The target is an ASCH domain-containing protein from Pontibacter, possibly just one domain of it. The binder is an antibody Fv with a heavy chain (HC) and a light chain (LC), numbered sequentially along each chain.

Target: MTKAETEIIDHLHFHEKYLELVQQRRKTSTVRLGYVLPNAIQLPLVFGDMPLPEKAQIEKLDFTKSFSDLTEADALTDGFESLETLRADLKVFYPDITAEDRCTIIYFKLLPA

Starting binder: VH: QVQLVQSGAEVKKPGSSVKVSCKASGGSFKNDIISWVRQAPGQGLEWMGWIFPVTGHANYAQKFQGRVIITADESSNTAYMELNSLKSEDTAVYYCAKNDLNVNDDKPPPPPFLDLIWGQGTMVTVSS VL: DIVLTQTPLSLPVSLGDQASISCRSSQSGDDDDGQDFLHWYLQKPGQSPKLLIYKASNRASGVPDRFSGSGSGTDFTLKISRVEAEDLGVYFCSQAQRIPVTTFGAGTKLELK

Computed backbone of the complex, before any changes:
């Protein structure tokens, strides 16, 4: 009847609070709910309503983890101090997220303009 | 470790269809991307399309849009490429290839979407 | 659509020669984001293609240092400093900036004189 959904994205969208972390290269990955696949190796970046002149280069995708499979290392590359703070942040953006929900981790490098 | 094993050679008449299979052996291509590429005799490689087997989402090169159907059966670790309305110029070796999207911490990872593991190829001959 | 033009199509050599193979991309006029996703493959007779160089200049695992890649933008070169018998075959360049579009050159056959 219906096939599992794949979200194809043409940009990386972040809350504006992550701008400094990304610009400082302290945030080099992002966790998304579900299966998310970029449409290009290099994507525009948008923070809140603000597009950046720089693009993100996709370095790696990881579709193998559920919310409960996330690790401390996953939190660190996402720019968080701990897995606890990553999970808390994810629950803000995805209030109904459960332990078994699939996640996509997108690893990226900020390119110069 | 993981091998992609393709179905055997086929001889087809013009106007018919062919369906080539590609099975992962020694592993799975769950959460991987499988591409299809062909090579006519004495010629270069031609990308045809890809599939994300977990969801069944597929995408095709514009040249093949409308003639090719790429599918996957995740439970059997098998991807399929069906090419319709065959012509003599479709005579080629057809390859499947898969990206390794999982991290290997023992060495620098290659960039994503680079086809690292190739099947042995399937010769499809289209003649009267 | 990207078209990759390889020259020469046939390159006769003696063992120990230097060899140089060119790949030119017809990329659009607005593609200037930098990192070249130009790759090189070697296909030996009766075998599947095997990755040699990725992102213009990075050798794949196990590739001897006599192979080097260079170039940026639209012009890319593969060089072999001292051709050995195991290097004979057909060399293809490949470019993928938009997922899933991958374009291959027509190939350069490296063969003995």

The site includes target strand residues I8, Y35, L37, P38, Q57 to D62 and K109, along with loop residues such as T6, N39 to Q42 and F63. Every structure and effect on binding here is a computed estimate, presumably reasonable but never measured. Each mutant is made from and compared with the parent, the best design so far.

## Mutant 1

What does HC F52H do in CDR-H2?

Prediction: It greatly destabilizes the complex. The phenylalanine rests against target T6, Y35 and F63, whereas with histidine the model finds no reliable binding arrangement. A smaller, more polar ring probably suits this aromatic patch poorly.

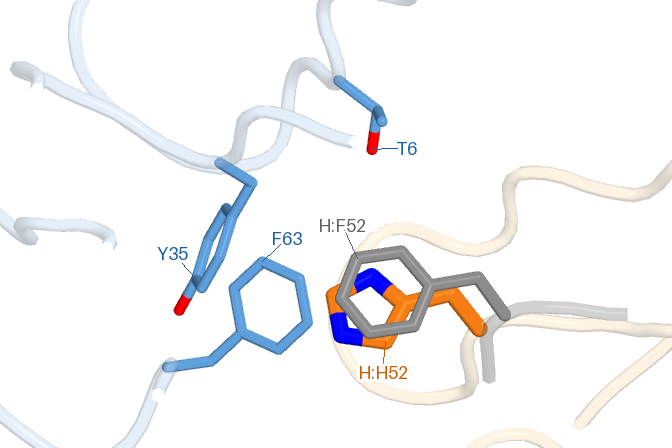
HC F52H by target T6, Y35 and F63, with the old side chain gray, the new one orange and target residues blue. Dashes in these pictures mark polar contacts in a single prediction; the text goes by what most predictions agree on, which may be fewer bonds.

## Mutant 2

How does HC G56E, in the same loop, fare?

Prediction: It is tolerated, with essentially no change, and the parent stays. Glycine has no lasting contact, while glutamate lies against target K3. HC L101 loses target F63, perhaps offsetting any gain.

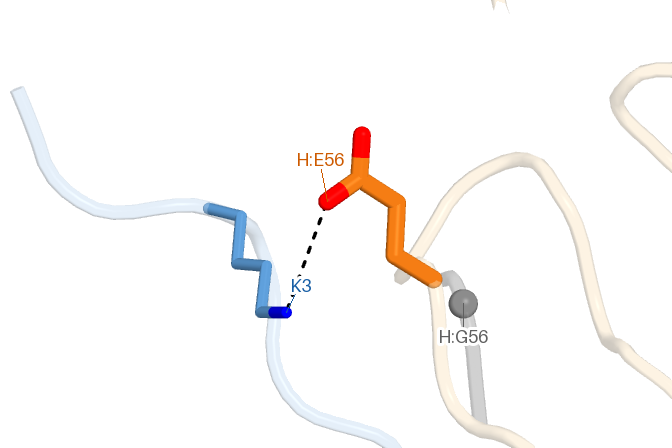
HC G56E by target K3.

## Mutant 3

What follows from HC T55Q together with HC F113D?

Prediction: The pair is severely damaging. HC T55 touches target A4, T6 and Y35 and hydrogen-bonds to T6, while HC F113, in CDR-H3, grazes target P38 and L61. The mutant has no dependable placement. Glutamine may be too long, or aspartate too polar for those hydrophobic neighbours.

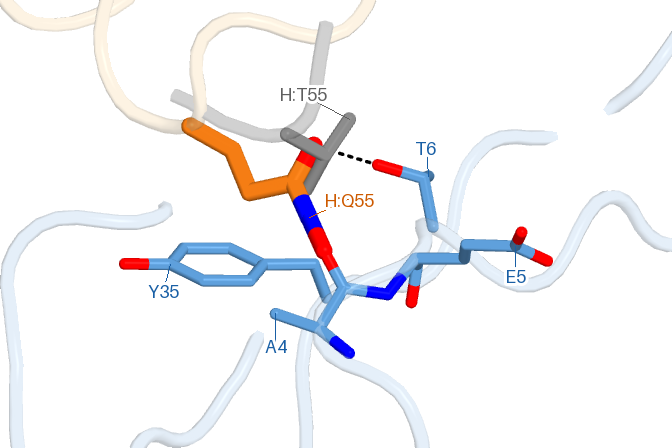
HC T55Q by target A4, E5, T6 and Y35.

## Mutant 4

Does LC G29L, in CDR-L1, matter?

Prediction: It strengthens binding, and this mutant becomes the parent. Neither glycine nor leucine keeps contact with the target. Elsewhere, HC N31 gains a hydrogen bond to the target F63 backbone, HC N102 meets target L61, and HC F113 meets target I41. Replacing a flexible glycine may restrain the loop and indirectly reseat the antibody.

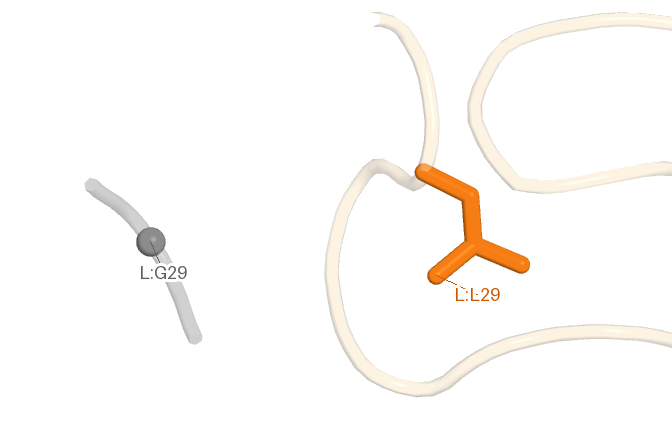
LC G29L, with the old binder overlaid on the new pose and no target residue near enough to draw.

## Mutant 5

And HC G56L?

Prediction: This mutant comes out behind. Glycine skims target T2, leucine merely skims target K3, and HC F52 loses target T6. Since glutamate is tolerated in the earlier parent, glycine seems dispensable, but a branched hydrophobic group may unsettle the loop for little return.

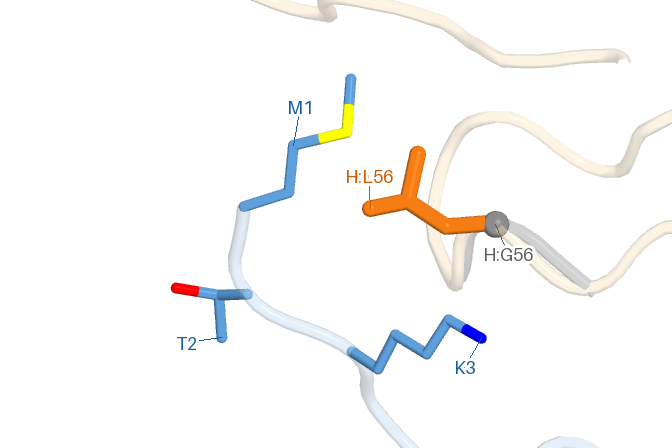
HC G56L by target M1, T2 and K3.

## Mutant 6

What happens with HC L101A and LC F37S?

Prediction: Affinity decreases sharply. HC L101, in CDR-H3, nestles against target L61 and F63 and forms a backbone hydrogen bond with L61; alanine only brushes target K60. LC F37, in CDR-L1, covers target I41 and Q42, which serine does not. The antibody shifts, and HC N102 and F113 lose contacts too. Lost hydrophobic bulk at either position could be responsible.

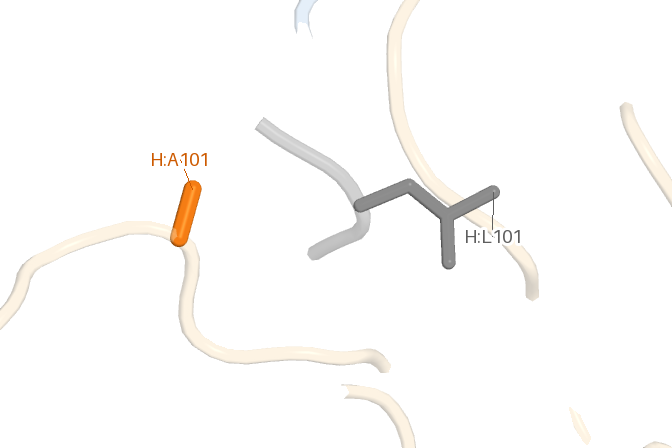
HC L101A, with the old binder overlaid on the new pose and no target residue near enough to draw.

## Mutant 7

What is the effect of HC F52Y?

Prediction: Binding weakens greatly. Tyrosine keeps target F63 but trades T6 and Y35 for L37, L61 and a hydrogen bond to the P38 backbone. As the antibody moves, HC W50 loses target L37, and HC T55 loses target A4 and its bond to T6. Together with the histidine result, this suggests a preference for a wholly nonpolar ring.

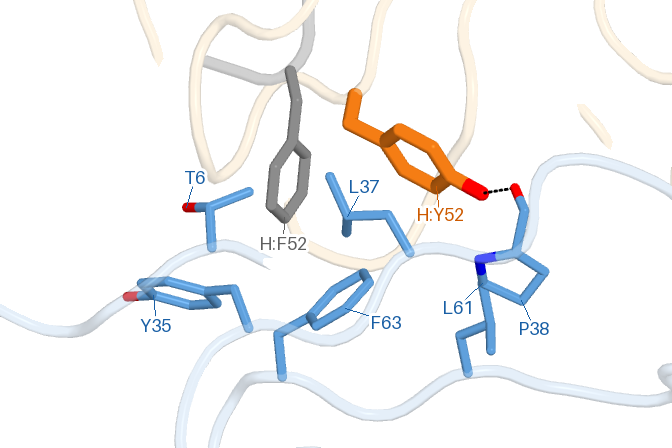
HC F52Y by target T6, Y35, L37, P38, L61 and F63.

## Mutant 8

How does HC L101Q compare with the parent?

Prediction: It falls far behind. Glutamine still hydrogen-bonds to the target L61 backbone but lacks leucine's packing with L61 and F63, and HC N102 also loses L61. This single mutation suggests that the position needs hydrophobic contact as well as a hydrogen bond.

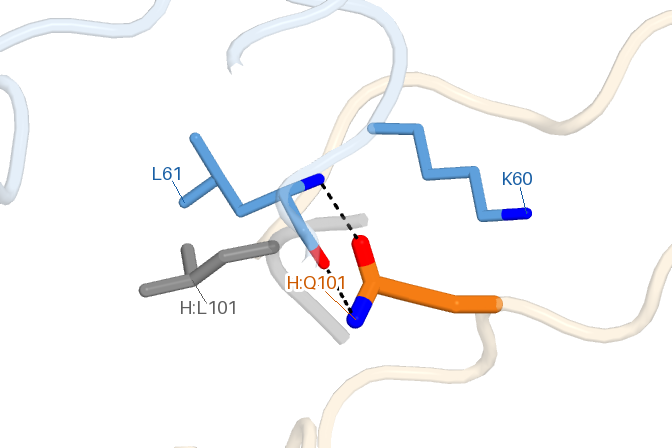
HC L101Q by target K60 and L61, with the old binder overlaid on the new pose.

## Mutant 9

What about HC V103I, further along CDR-H3?

Prediction: It destabilizes the complex. Valine grazes target K60 and isoleucine grazes target E59, while HC N102 loses target L61. Extra bulk beside these charged residues may nudge the loop, though such faint contacts explain little.

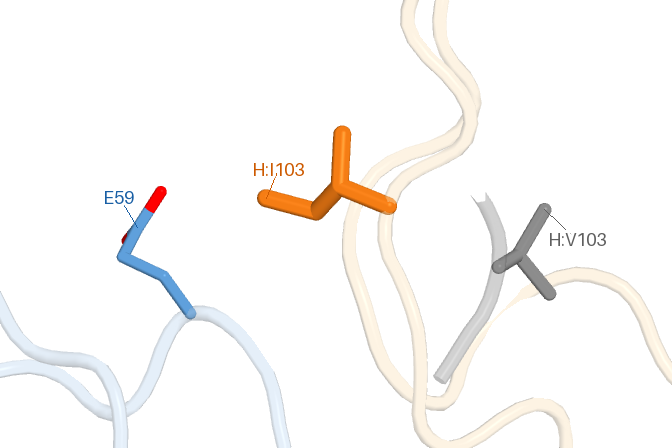
HC V103I by target E59, with the old binder overlaid on the new pose.

## Mutant 10

Where do HC N31I and LC A96T lead?

Prediction: Affinity decreases. In CDR-H1, isoleucine leans on target F63 but cannot supply asparagine's side-chain hydrogen bond to the backbone there. LC position 96, in CDR-L3, hardly reaches target I41 either way, and HC N102 loses target L61. The missing bond is a plausible cause, but the mutations are not separated.

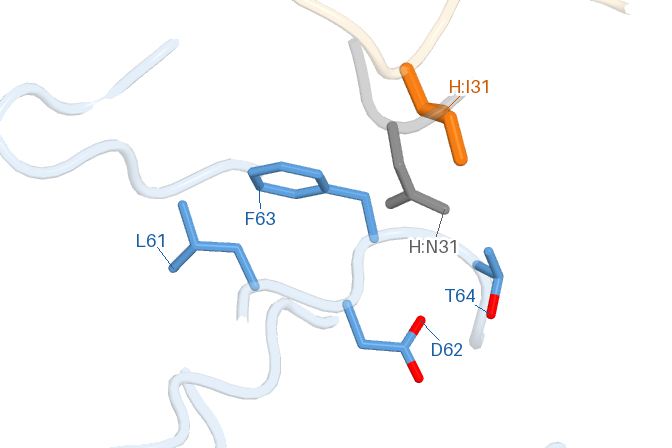
HC N31I by target L61, D62, F63 and T64.

## Mutant 11

What comes of pairing HC H57Y with LC I99S?

Prediction: The combination weakens binding. In CDR-H2, tyrosine preserves histidine's contacts with target T6 and I8. In CDR-L3, serine keeps target A40 but gives up isoleucine's contact with I41 and its backbone hydrogen bond with N39. That makes serine the likelier cause, without proving it.

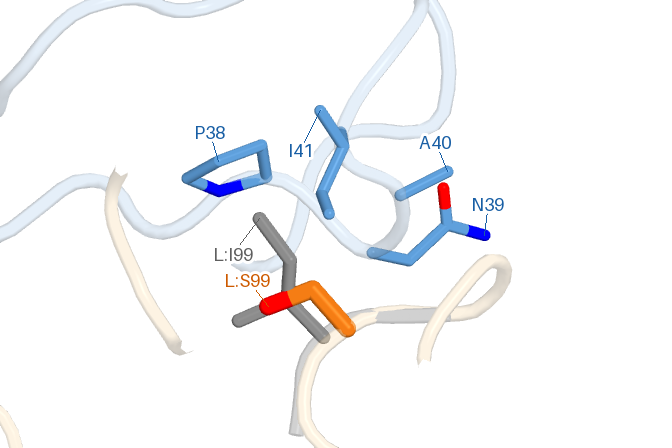
LC I99S by target P38, N39, A40 and I41.

## Mutant 12

How do LC D33E and LC F37L change things?

Prediction: They are damaging. Aspartate only skirts target Q42, L111 and P112, whereas the longer glutamate forms a salt bridge with K109 and touches L111. HC N31 also gains packing with target F63. However, leucine scarcely reaches target I41, where phenylalanine covers both I41 and Q42. Losing the ring may outweigh the gains.

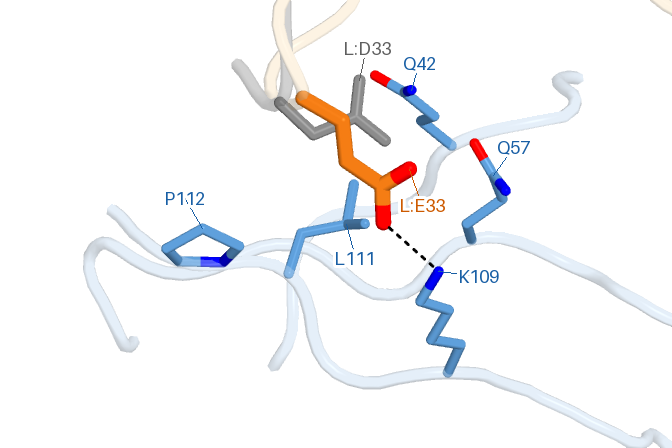
LC D33E by target Q42, Q57, K109, L111 and P112.

## Mutant 13

What do LC A96V and LC R98I do in CDR-L3?

Prediction: The pair is advantageous and becomes the parent. Before and after, position 96 just brushes target I41, and position 98 target N39 and A40. HC N31 gains target T64 and a hydrogen bond to the L61 backbone, and HC F113 gains target I58. Meanwhile HC N102 loses target L61, and LC D31 loses target Q42. The branched side chains may help indirectly by shaping the loop, but neither can be credited alone.

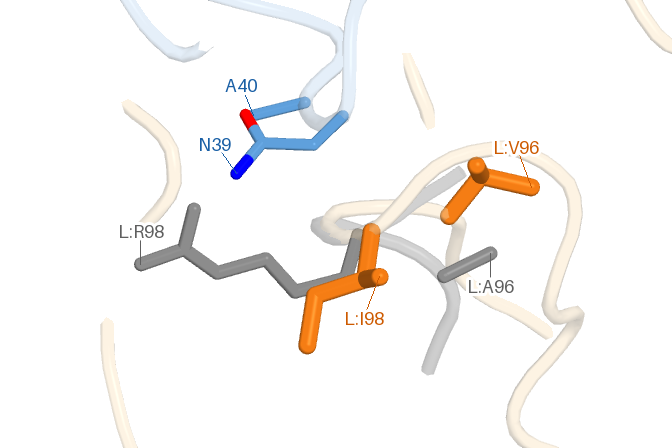
LC R98I and A96V by target N39 and A40.

## Mutant 14

What if LC I98L and LC I99M come next?

Prediction: The complex is strongly destabilized. Position 98 remains marginal. Methionine retains target P38, A40 and the N39 backbone bond but, like serine, loses I41. LC D32 gains a salt bridge with target K55, yet LC D36 loses its hydrogen bond to target Q57 and salt bridge with K109, and HC F113 loses target K60. Isoleucine's shape may matter beyond its hydrophobicity.

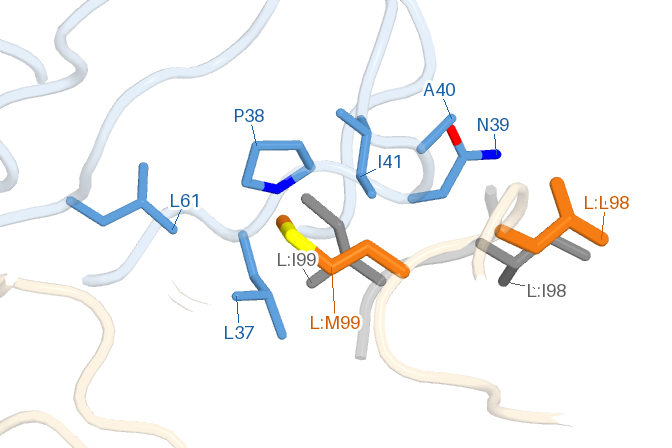
LC I99M and I98L by target L37, P38, N39, A40, I41 and L61.

## Mutant 15

How do HC H57Q and LC D36L fare?

Prediction: Affinity decreases steeply. Glutamine keeps target T6 but loses I8, which both histidine and tyrosine reach. In CDR-L1, leucine cannot reproduce aspartate's bonds to target Q57 and K109 and makes no lasting contact. Either loss could contribute.

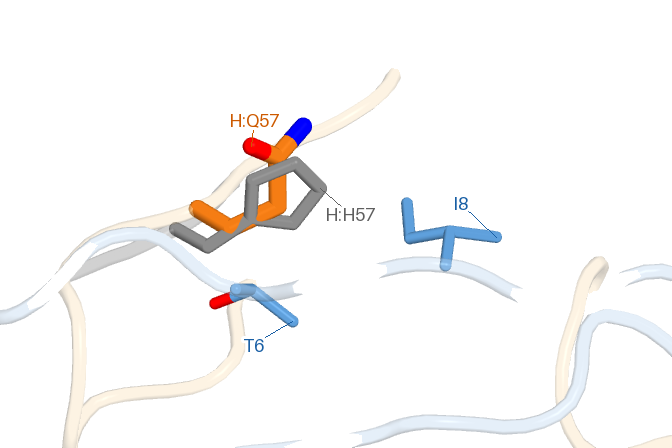
HC H57Q by target T6 and I8.

## Mutant 16

What results from LC D30L with LC I98F?

Prediction: The mutant comes out far behind. Leucine drops aspartate's faint contact with target Q42, and phenylalanine, like isoleucine, only grazes target N39 and A40. LC D31 gains a hydrogen bond to target Q42 and LC D33 meets target L111, but LC D36 loses target Q57 and K109, and LC F37 loses Q57. A rearranged CDR-L1 may be the cost.

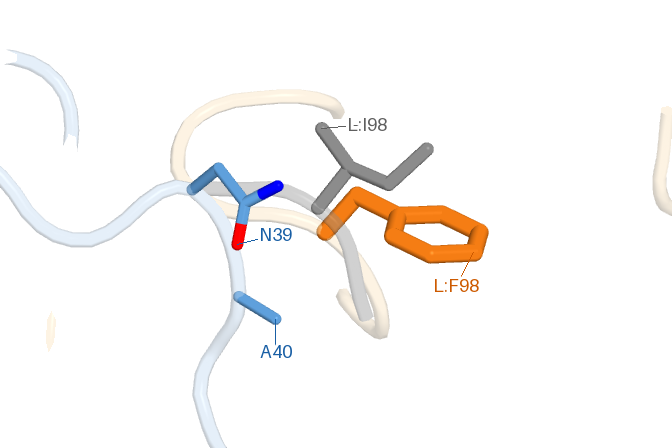
LC I98F by target N39 and A40.

## Mutant 17

What do HC N102M and HC F113Y do in CDR-H3?

Prediction: They weaken binding. Methionine, like asparagine, only skims target K60 and L61. Phenylalanine spans target I41 and I58 through L61, whereas tyrosine holds no contact. The antibody shifts: HC V103 gains target K60, but HC N31 loses its bonds to the target backbone and HC L101 loses target F63. The added hydroxyl may fit poorly, though it is not tested alone.

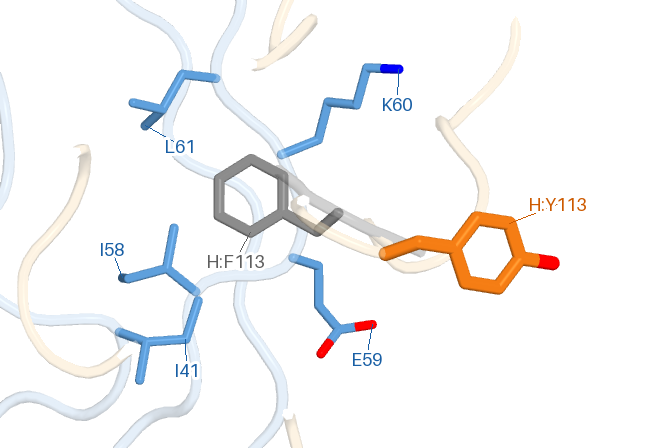
HC F113Y by target I41, I58, E59, K60 and L61.

## The resulting design

The best design is mutant 13, carrying LC G29L, A96V and R98I. It comes out far ahead of the start in the prediction, with a confidently modelled interface.

Final binder: VH: QVQLVQSGAEVKKPGSSVKVSCKASGGSFKNDIISWVRQAPGQGLEWMGWIFPVTGHANYAQKFQGRVIITADESSNTAYMELNSLKSEDTAVYYCAKNDLNVNDDKPPPPPFLDLIWGQGTMVTVSS VL: DIVLTQTPLSLPVSLGDQASISCRSSQSLDDDDGQDFLHWYLQKPGQSPKLLIYKASNRASGVPDRFSGSGSGTDFTLKISRVEAEDLGVYFCSQVQIIPVTTFGAGTKLELK

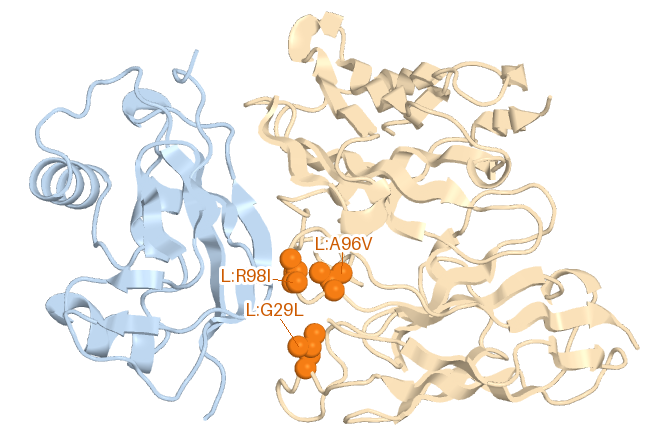
The final complex, target pale blue and binder pale orange, with side chains that differ from the start as orange spheres.

## What this target wants

The predictions favor nonpolar side chains over the target's hydrophobic residues. The clearest cases are phenylalanine at HC 52, against target Y35 and F63, and leucine at HC 101, against target L61 and F63. Paired mutations also suggest keeping HC F113, LC F37 and LC I99 around target I41, and a ring at HC 57 by target I8. HC I33 and W50 cover target L37 but are untested.

Also on paired evidence, the predictions favor retaining polar partners: HC N31 for the target L61 and F63 backbone, HC T55 for target T6, and acidic LC D36 for target Q57 and K109.

The predicted gains come from aliphatic side chains with little or no target contact, at LC 29 and at LC 96 and 98 together. The predictions disfavor polar groups at HC 52 and 101, leucine at HC 56, isoleucine at HC 103, and new hydrogen bonds or salt bridges that come at the expense of established contacts.